User: The target is a DUF3016 domain-containing protein from Oxalobacteraceae: MKKEIRRLLLAGAVLLASNGAWAQAASNTEVRYDKPEQFMDVSFDQHKREEVLTELTRHFEKLGATLPAGQQLKIVVKDIDLAGRENPALRTANDIRVMTGGADWPRISLSYVLEQDGKVIGSADAQLSDMAYLTHMNRYASGERLRYEKRMIDEWFAKAFNIPLSRLNRSS

The starting binder is: MTVEEWLEEEAKEEGYDSLEELLSLAKNGDSEALASLNKIRNEFLSIVKIQPPEEAKLHKRFMKAVFRKYGYEEYLKKYPEFQ

Here is the predicted structure of the unmutated complex.
Amino acid sequence: MKKEIRRLLLAGAVLLASNGAWAQAASNTEVRYDKPEQFMDVSFDQHKREEVLTELTRHFEKLGATLPAGQQLKIVVKDIDLAGRENPALRTANDIRVMTGGADWPRISLSYVLEQDGKVIGSADAQLSDMAYLTHMNRYASGERLRYEKRMIDEWFAKAFNIPLSRLNRSS
Amino acid sequence: MTVEEWLEEEAKEEGYDSLEELLSLAKNGDSEALASLNKIRNEFLSIVKIQPPEEAKLHKRFMKAVFRKYGYEEYLKKYPEFQ
Repeated sequence: MKKEIRRLLLAGAVLLASNGAWAQAASNTEVRYDKPEQFMDVSFDQHKREEVLTELTRHFEKLGATLPAGQQLKIVVKDIDLAGRENPALRTANDIRVMTGGADWPRISLSYVLEQDGKVIGSADAQLSDMAYLTHMNRYASGERLRYEKRMIDEWFAKAFNIPLSRLNRSS
Repeated sequence: MTVEEWLEEEAKEEGYDSLEELLSLAKNGDSEALASLNKIRNEFLSIVKIQPPEEAKLHKRFMKAVFRKYGYEEYLKKYPEFQ
């Protein structure tokens, strides 16, 4: 609760039916996934893959909301390799991943464009990787979905946009 | 980030130039530095409380190693959560 003015980022149209507490436009962050069926390791199941992408999009939108007023962030995700490995013996509804700490660390390849009032002020390609994902401080609870990927993305975002990591984690 | 990097960031958030400065002042009896350190300790414990047990144990070990590096491991010995 420190340093927050307000959390005004939500998609107002989505919640028009919910009572007018919403003043919200769409998120200042747009996320696209380039050929997600070709990503290195997300899920062999299309439905589970879509759930992962939805969760990651929400996370990028949450982070993007911390940017200064008037900024828009446009992200293209080009590859995802989630932490751990799927259990091939449980190939139907089970999406439990086994974390060994071997060659199973999370990786995400993306590019982004940062705009201020409609003008590009930055862009880059980024290769996110966390070989030490089991040893880094991780504020996400043991039951949080994608907690290792979320932590990795938080750290990247903090560095890329010069925002203290503590500010990104204010709602933890 | 590592536990040491996290501690560095928390020390700077509390207004110190570095983790080393904070720990040195606290070790020498500066009451404001000790209050800041107590606050950081409580935040660390709130984080590890909700983590998987094996990660929590590892982070506490790293916390002790960092305090040993800066010559102030006795601070943590007062608290059962680190024993």

Where do they meet?

Advisor: On a target loop, L134 to S142, and nearby helical residues, including R147, Y148, E155 and L165 to R170. The binder's V3, W6, F44, I47 and H59 gather around the target's M137. Residues numbered above 100 are always the target's. All structures and binding effects here come from computation, not measurement.

User: Call the best design so far the template, and compare each variant with it. Does I47T with E55D favour binding or disfavour it?

Advisor: It strongly disfavours predicted binding, leaving no reliable pose. I47, in helix 3, rests against M137 and R139, while E55, in helix 4, forms a salt bridge with R147 and a hydrogen bond to Y148. Threonine offers less nonpolar surface and aspartate less reach, so either could be responsible.

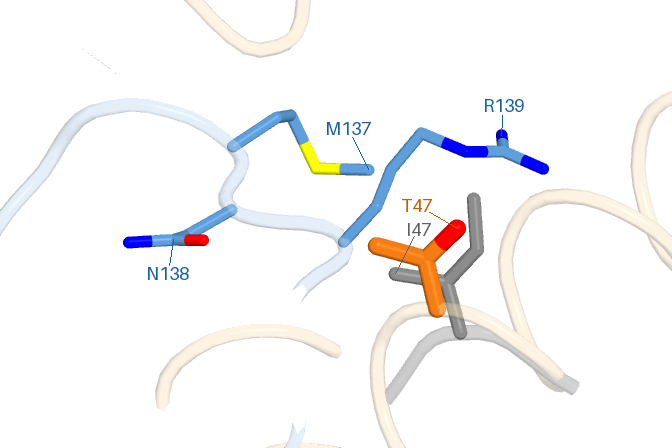
I47T on the template's pose near M137, N138 and R139, with the old side chain gray, the new one orange and target residues blue. Throughout, dashed lines are the polar contacts of just the one model drawn; the discussion ignores those that don't recur across predictions.

User: Would T2S with E13R be a gain or a loss?

Advisor: Neither one, as predicted, so the template stays. Position 2 only brushes H136 and M137 either way. In helix 1, arginine gives up E13's hydrogen bond to S166, and M1 loses its packing with L165. Those contacts seem dispensable here.

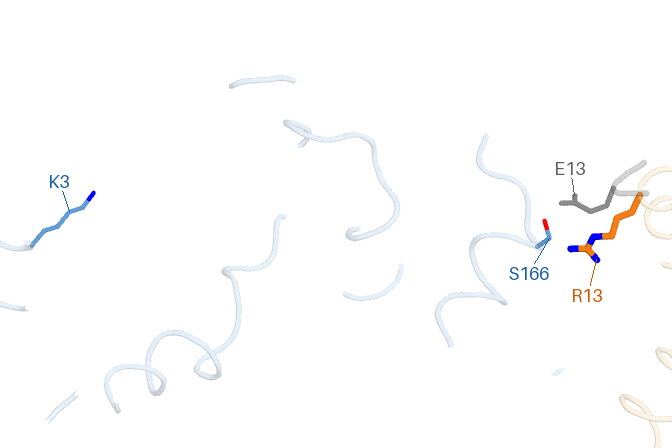
E13R with the target's K3 and S166.

User: Any binding benefit from E55W and L58N?

Advisor: None. The pair is a large predicted liability, with no dependable placement. Tryptophan cannot supply E55's charge for R147, and polar asparagine may be a poor substitute for L58, which lies against T135 from helix 4.

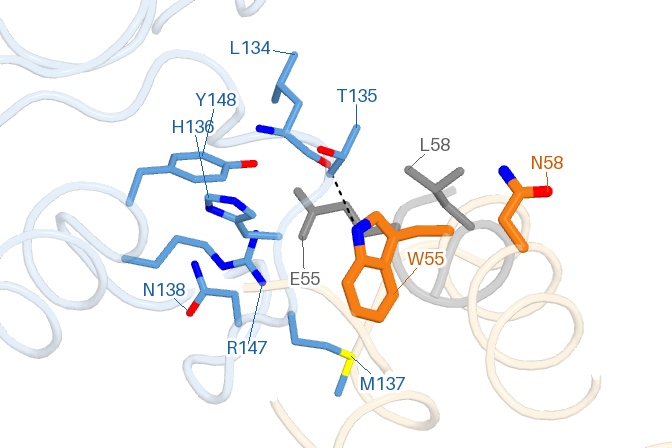
E55W and L58N with L134 to N138, R147 and Y148.

User: Does E9K with F62E help binding or hinder it?

Advisor: It hinders it badly in the prediction, and the pose becomes uncertain. E9 in helix 1 only grazes L165 and S166, and F62 in helix 4 only grazes T135, so lost contacts explain little. Lysine may be unwelcome on this arginine-rich surface, or glutamate may disturb the binder's own packing.

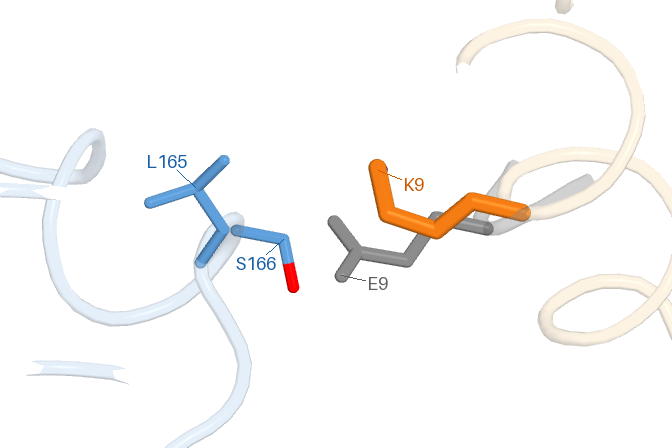
E9K with L165 and S166.

User: Would M1Y with H59L be a gain or a loss?

Advisor: A predicted loss. At the N-terminus, tyrosine keeps M1's backbone hydrogen bonds to M137 and E155 and adds packing with E155. In helix 4, leucine still touches M137 but cannot make H59's hydrogen bonds to the backbone of T135 and H136, a plausible cause. F62 also takes over from L58 against T135.

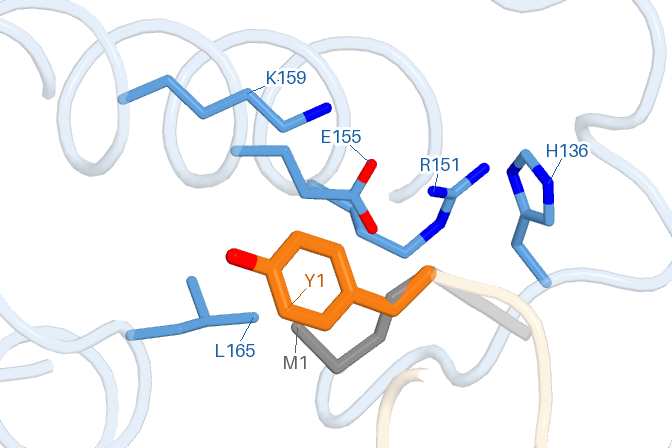
M1Y with H136, R151, E155, K159 and L165.

User: Any benefit from E9P, I50M, Q51R and F62I together?

Advisor: None. Predicted binding is far worse, without a trustworthy pose. In the template, I50 ends helix 3 against A141, and Q51, in the following loop, hydrogen-bonds to the N138 backbone. Arginine there could repel R147, and proline could distort helix 1, but the effects cannot be separated.

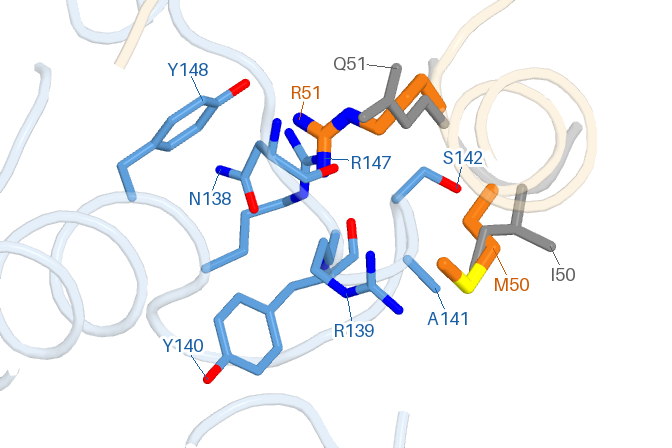
Q51R and I50M on the template's pose, with N138 to S142, R147 and Y148.

User: Does W6L with Q51D favour binding or disfavour it?

Advisor: It disfavours it heavily in the model, which finds no convincing arrangement. Leucine offers M137 less surface than W6 does from helix 1. Aspartate lacks the amide with which Q51 can donate a hydrogen bond to the N138 backbone. Either may matter.

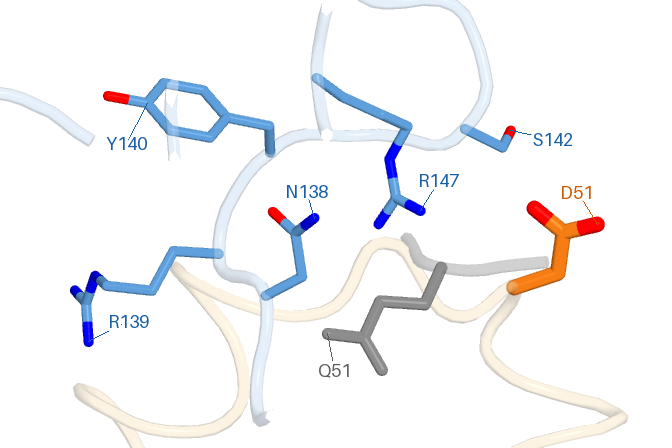
Q51D on the template's pose, with N138, R139, Y140, S142 and R147.

User: Would T2N with H59Q be a gain or a loss?

Advisor: A predicted gain, and this variant becomes the template. Glutamine preserves histidine's hydrogen bonds to the T135 and H136 backbone and its packing with M137, while N2 remains peripheral. F62 now settles against T135. A flexible amide may suit this loop, though the similar contacts leave the credit unclear.

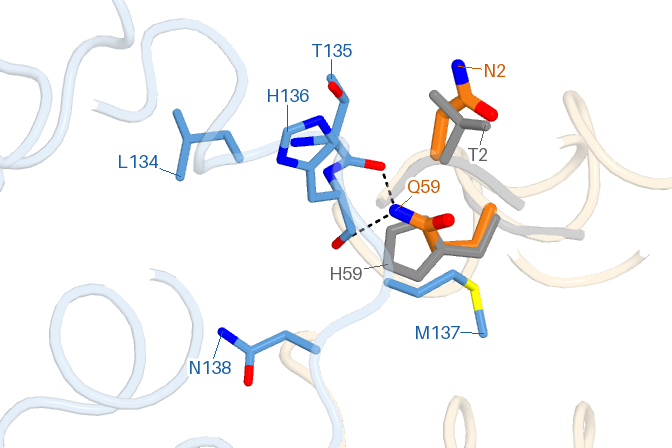
H59Q and T2N with L134 to N138.

User: Any binding benefit from M1R and Q59W?

Advisor: None, they are a predicted liability. R1 keeps the backbone bonds and lies against L165. W59 still bonds to T135 and spreads over H136, M137 and N138, but loses the hydrogen bond to H136. P52 gains contact with R147 as F62 leaves T135. The ring's bulk, or added positive charge near R151, may outweigh the extra packing.

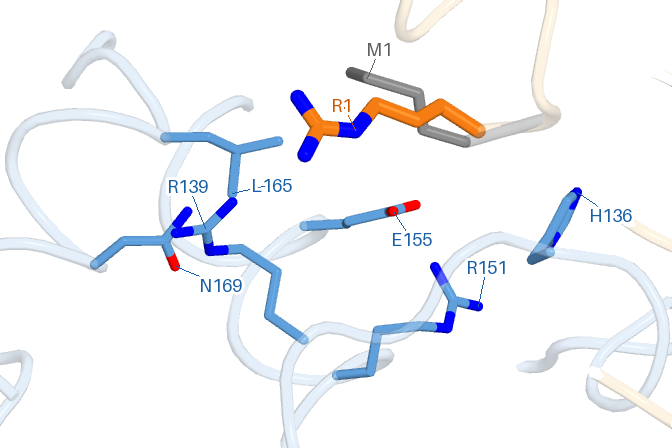
M1R with H136, R139, R151, E155, L165 and N169.

User: Does M1T with Q59L favour binding or disfavour it?

Advisor: It sharply disfavours modelled binding. T1 actually adds hydrogen bonds, from its backbone to H136 and its side chain to E155. L59 retains only the M137 packing, which again suggests that the target's loop backbone needs a polar partner here.

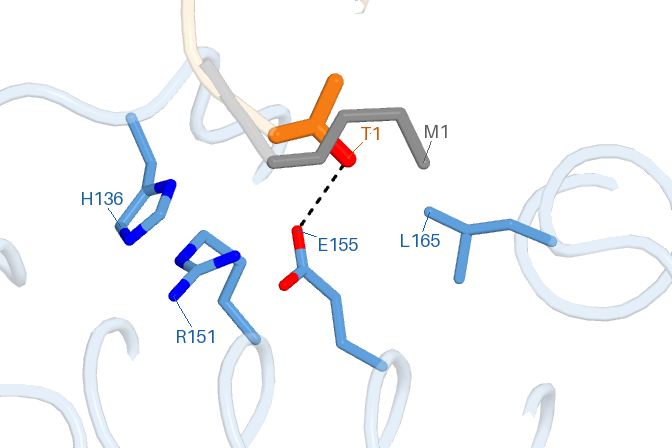
M1T with H136, R151, E155 and L165.

User: Would E10D with P52M be a gain or a loss?

Advisor: A large predicted loss. In helix 1, aspartate gives up E10's faint contact with R170. Methionine touches S142 as proline does, W6 gains R139, and F62 loses T135. These shifts hardly explain the drop. Perhaps proline's rigidity holds the loop between helices 3 and 4 in shape.

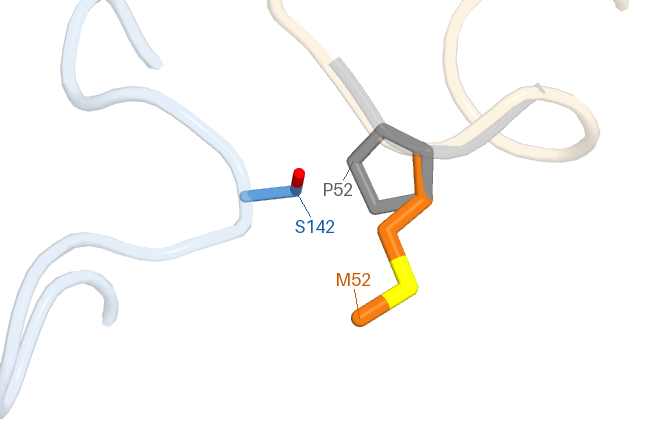
P52M beside S142, with the old binder laid onto the new pose.

User: Any benefit from I50M, Q51N, E55D and Q59L?

Advisor: None, the predicted penalty is large. M50 keeps isoleucine's contacts. N51 still bonds to N138 and R147 but loses glutamine's bond to Y140 and packing with N138. D55 no longer reaches R147 or Y148 and scarcely meets L134, while L59 sheds its hydrogen bonds. Positions 55 and 59 look the likeliest causes.

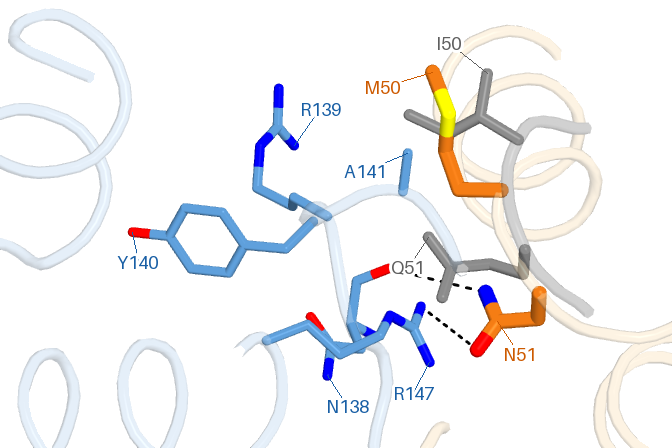
I50M and Q51N with N138 to A141 and R147.

User: Does N2H with E55D help binding or hinder it?

Advisor: It greatly hinders predicted binding, and no pose is well supported. N2 hardly engages the target, whereas E55 lies against L134 and Y148 and bonds to R147 and Y148. Since aspartate keeps the charge, the missing length is the likelier problem.

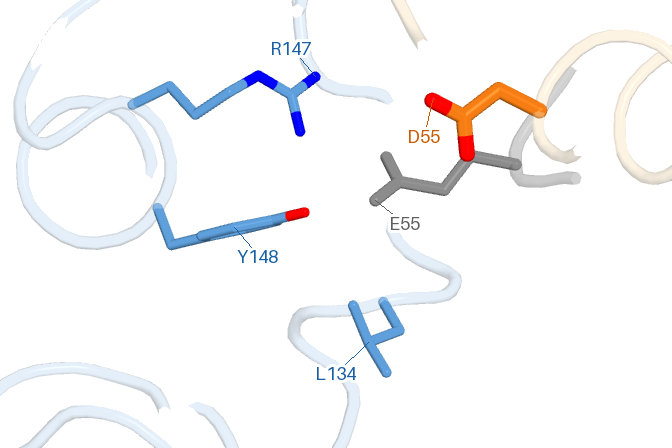
E55D on the template's pose, with L134, R147 and Y148.

User: Would V3H, I47F, I50Q and E55V be a gain or a loss?

Advisor: A steep predicted loss, with the binder's placement unresolved. V3 and I47 both flank M137, where rings might crowd it. Glutamine puts a polar group by A141, and valine removes the charge paired with R147. No one replacement can be singled out.

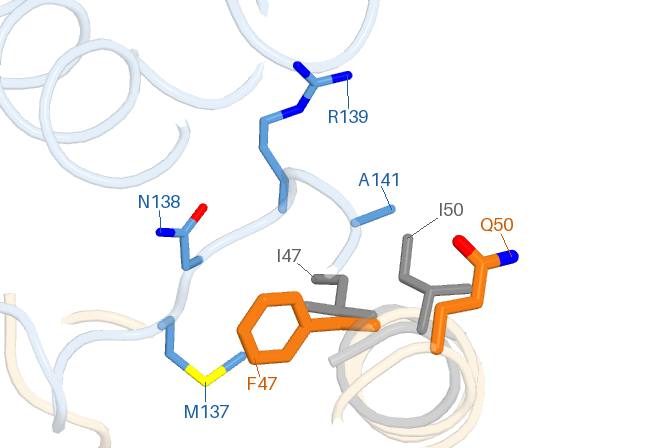
I47F and I50Q on the template's pose, with M137, N138, R139 and A141.

User: Any binding benefit from E13K and E55M?

Advisor: None. They are a major predicted liability. K13 trades the template's salt bridge with R170 for a like charge near R139. M55 keeps L134 but loses R147 and Y148, and F62 leaves T135. Arginine was tolerated at 13 in the starting design, so suspicion leans toward 55, where length without charge seems insufficient.

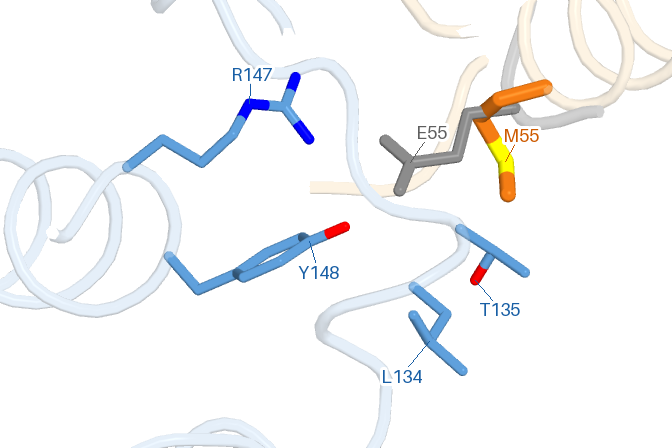
E55M with L134, T135, R147 and Y148.

User: Does the set W6L, I50K, Q51D and F62A favour binding or disfavour it?

Advisor: It disfavours it, as computed. L6 and K50 preserve the old contacts, but A62 no longer reaches T135. D51 forms a salt bridge with R147 while losing the backbone bonds to N138 and Y140. The new charge pair apparently does not make up for the other changes.

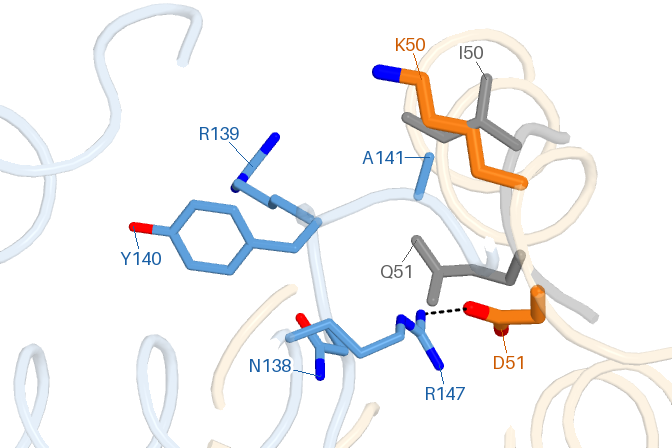
Q51D and I50K with N138 to A141 and R147.

User: Would K12I with Q51N be a gain or a loss?

Advisor: A predicted gain, giving a new template. Position 12, in helix 1, has no lasting target contact before or after. N51 keeps only the hydrogen bond to the N138 backbone, giving up Y140 and R147, so contacts do not explain the improvement. Q51N also appeared in a much poorer variant, where its companions probably did the damage.

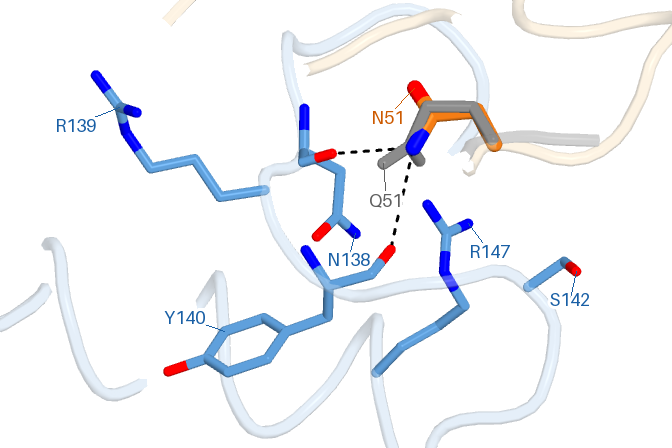
Q51N with N138, R139, Y140, S142 and R147.

User: Any binding benefit from F44I, I50G, K57R and A65E?

Advisor: Yes, a predicted benefit, and all are carried forward. I44, in helix 3, still meets M137. G50 loses the A141 packing but keeps the backbone hydrogen bond with S142. R57 and E65, in helix 4, stay clear of the target. Elsewhere, E9 now packs with P164 and L165 and bonds to the L165 backbone, while the E43–R139, Q59–H136 and F62–T135 contacts go. A small shift in seating may help, but no replacement is isolated.

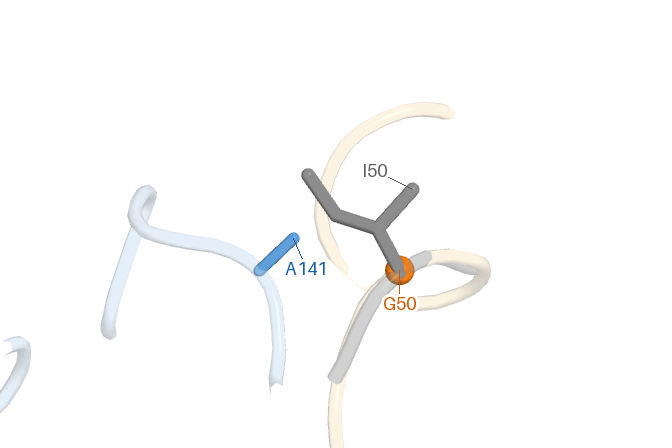
I50G beside A141, with the old binder laid onto the new pose.

User: Which design is best overall?

Advisor: That variant, carrying T2N, K12I, F44I, I50G, Q51N, K57R, H59Q and A65E. Its interface is confidently modelled, and its predicted binding is far better than the starting design's: MNVEEWLEEEAIEEGYDSLEELLSLAKNGDSEALASLNKIRNEILSIVKGNPPEEARLQKRFMKEVFRKYGYEEYLKKYPEFQ

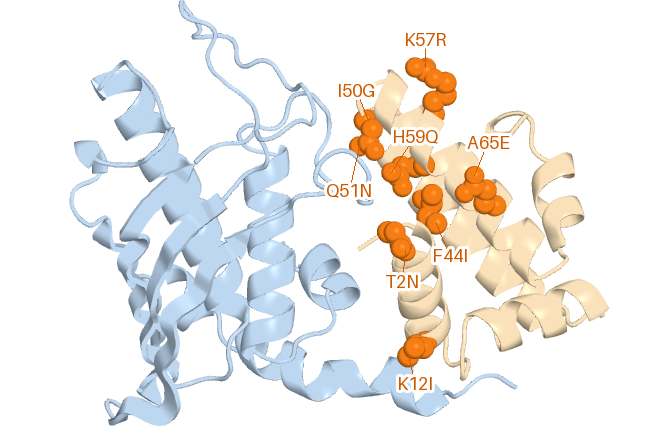
The final complex, with the target pale blue, the binder pale orange and side chains that differ from the start as orange spheres.

User: What does this target want from a binder?

Advisor: The predictions favour a nonpolar cradle for M137, built from the binder's V3, W6, I44 and I47, with L58 against T135. They also favour hydrogen bonds to the target loop's backbone, from amide side chains at 51 and 59 and from the main chain at 1 and 50, where glycine suffices. Position 55 appears to need glutamate's length and charge for R147 and Y148. Acidic residues suit helix 1, with E9 at L165 and S166, E10 at R170 and E13 at R167, although 13 shows some tolerance.

The predictions argue against replacing E55, putting leucine or tryptophan at 59, or putting a charge at 51, and they suggest keeping P52. Replacements always came in groups, so patterns that recur, especially at 55 and 59, deserve the most weight.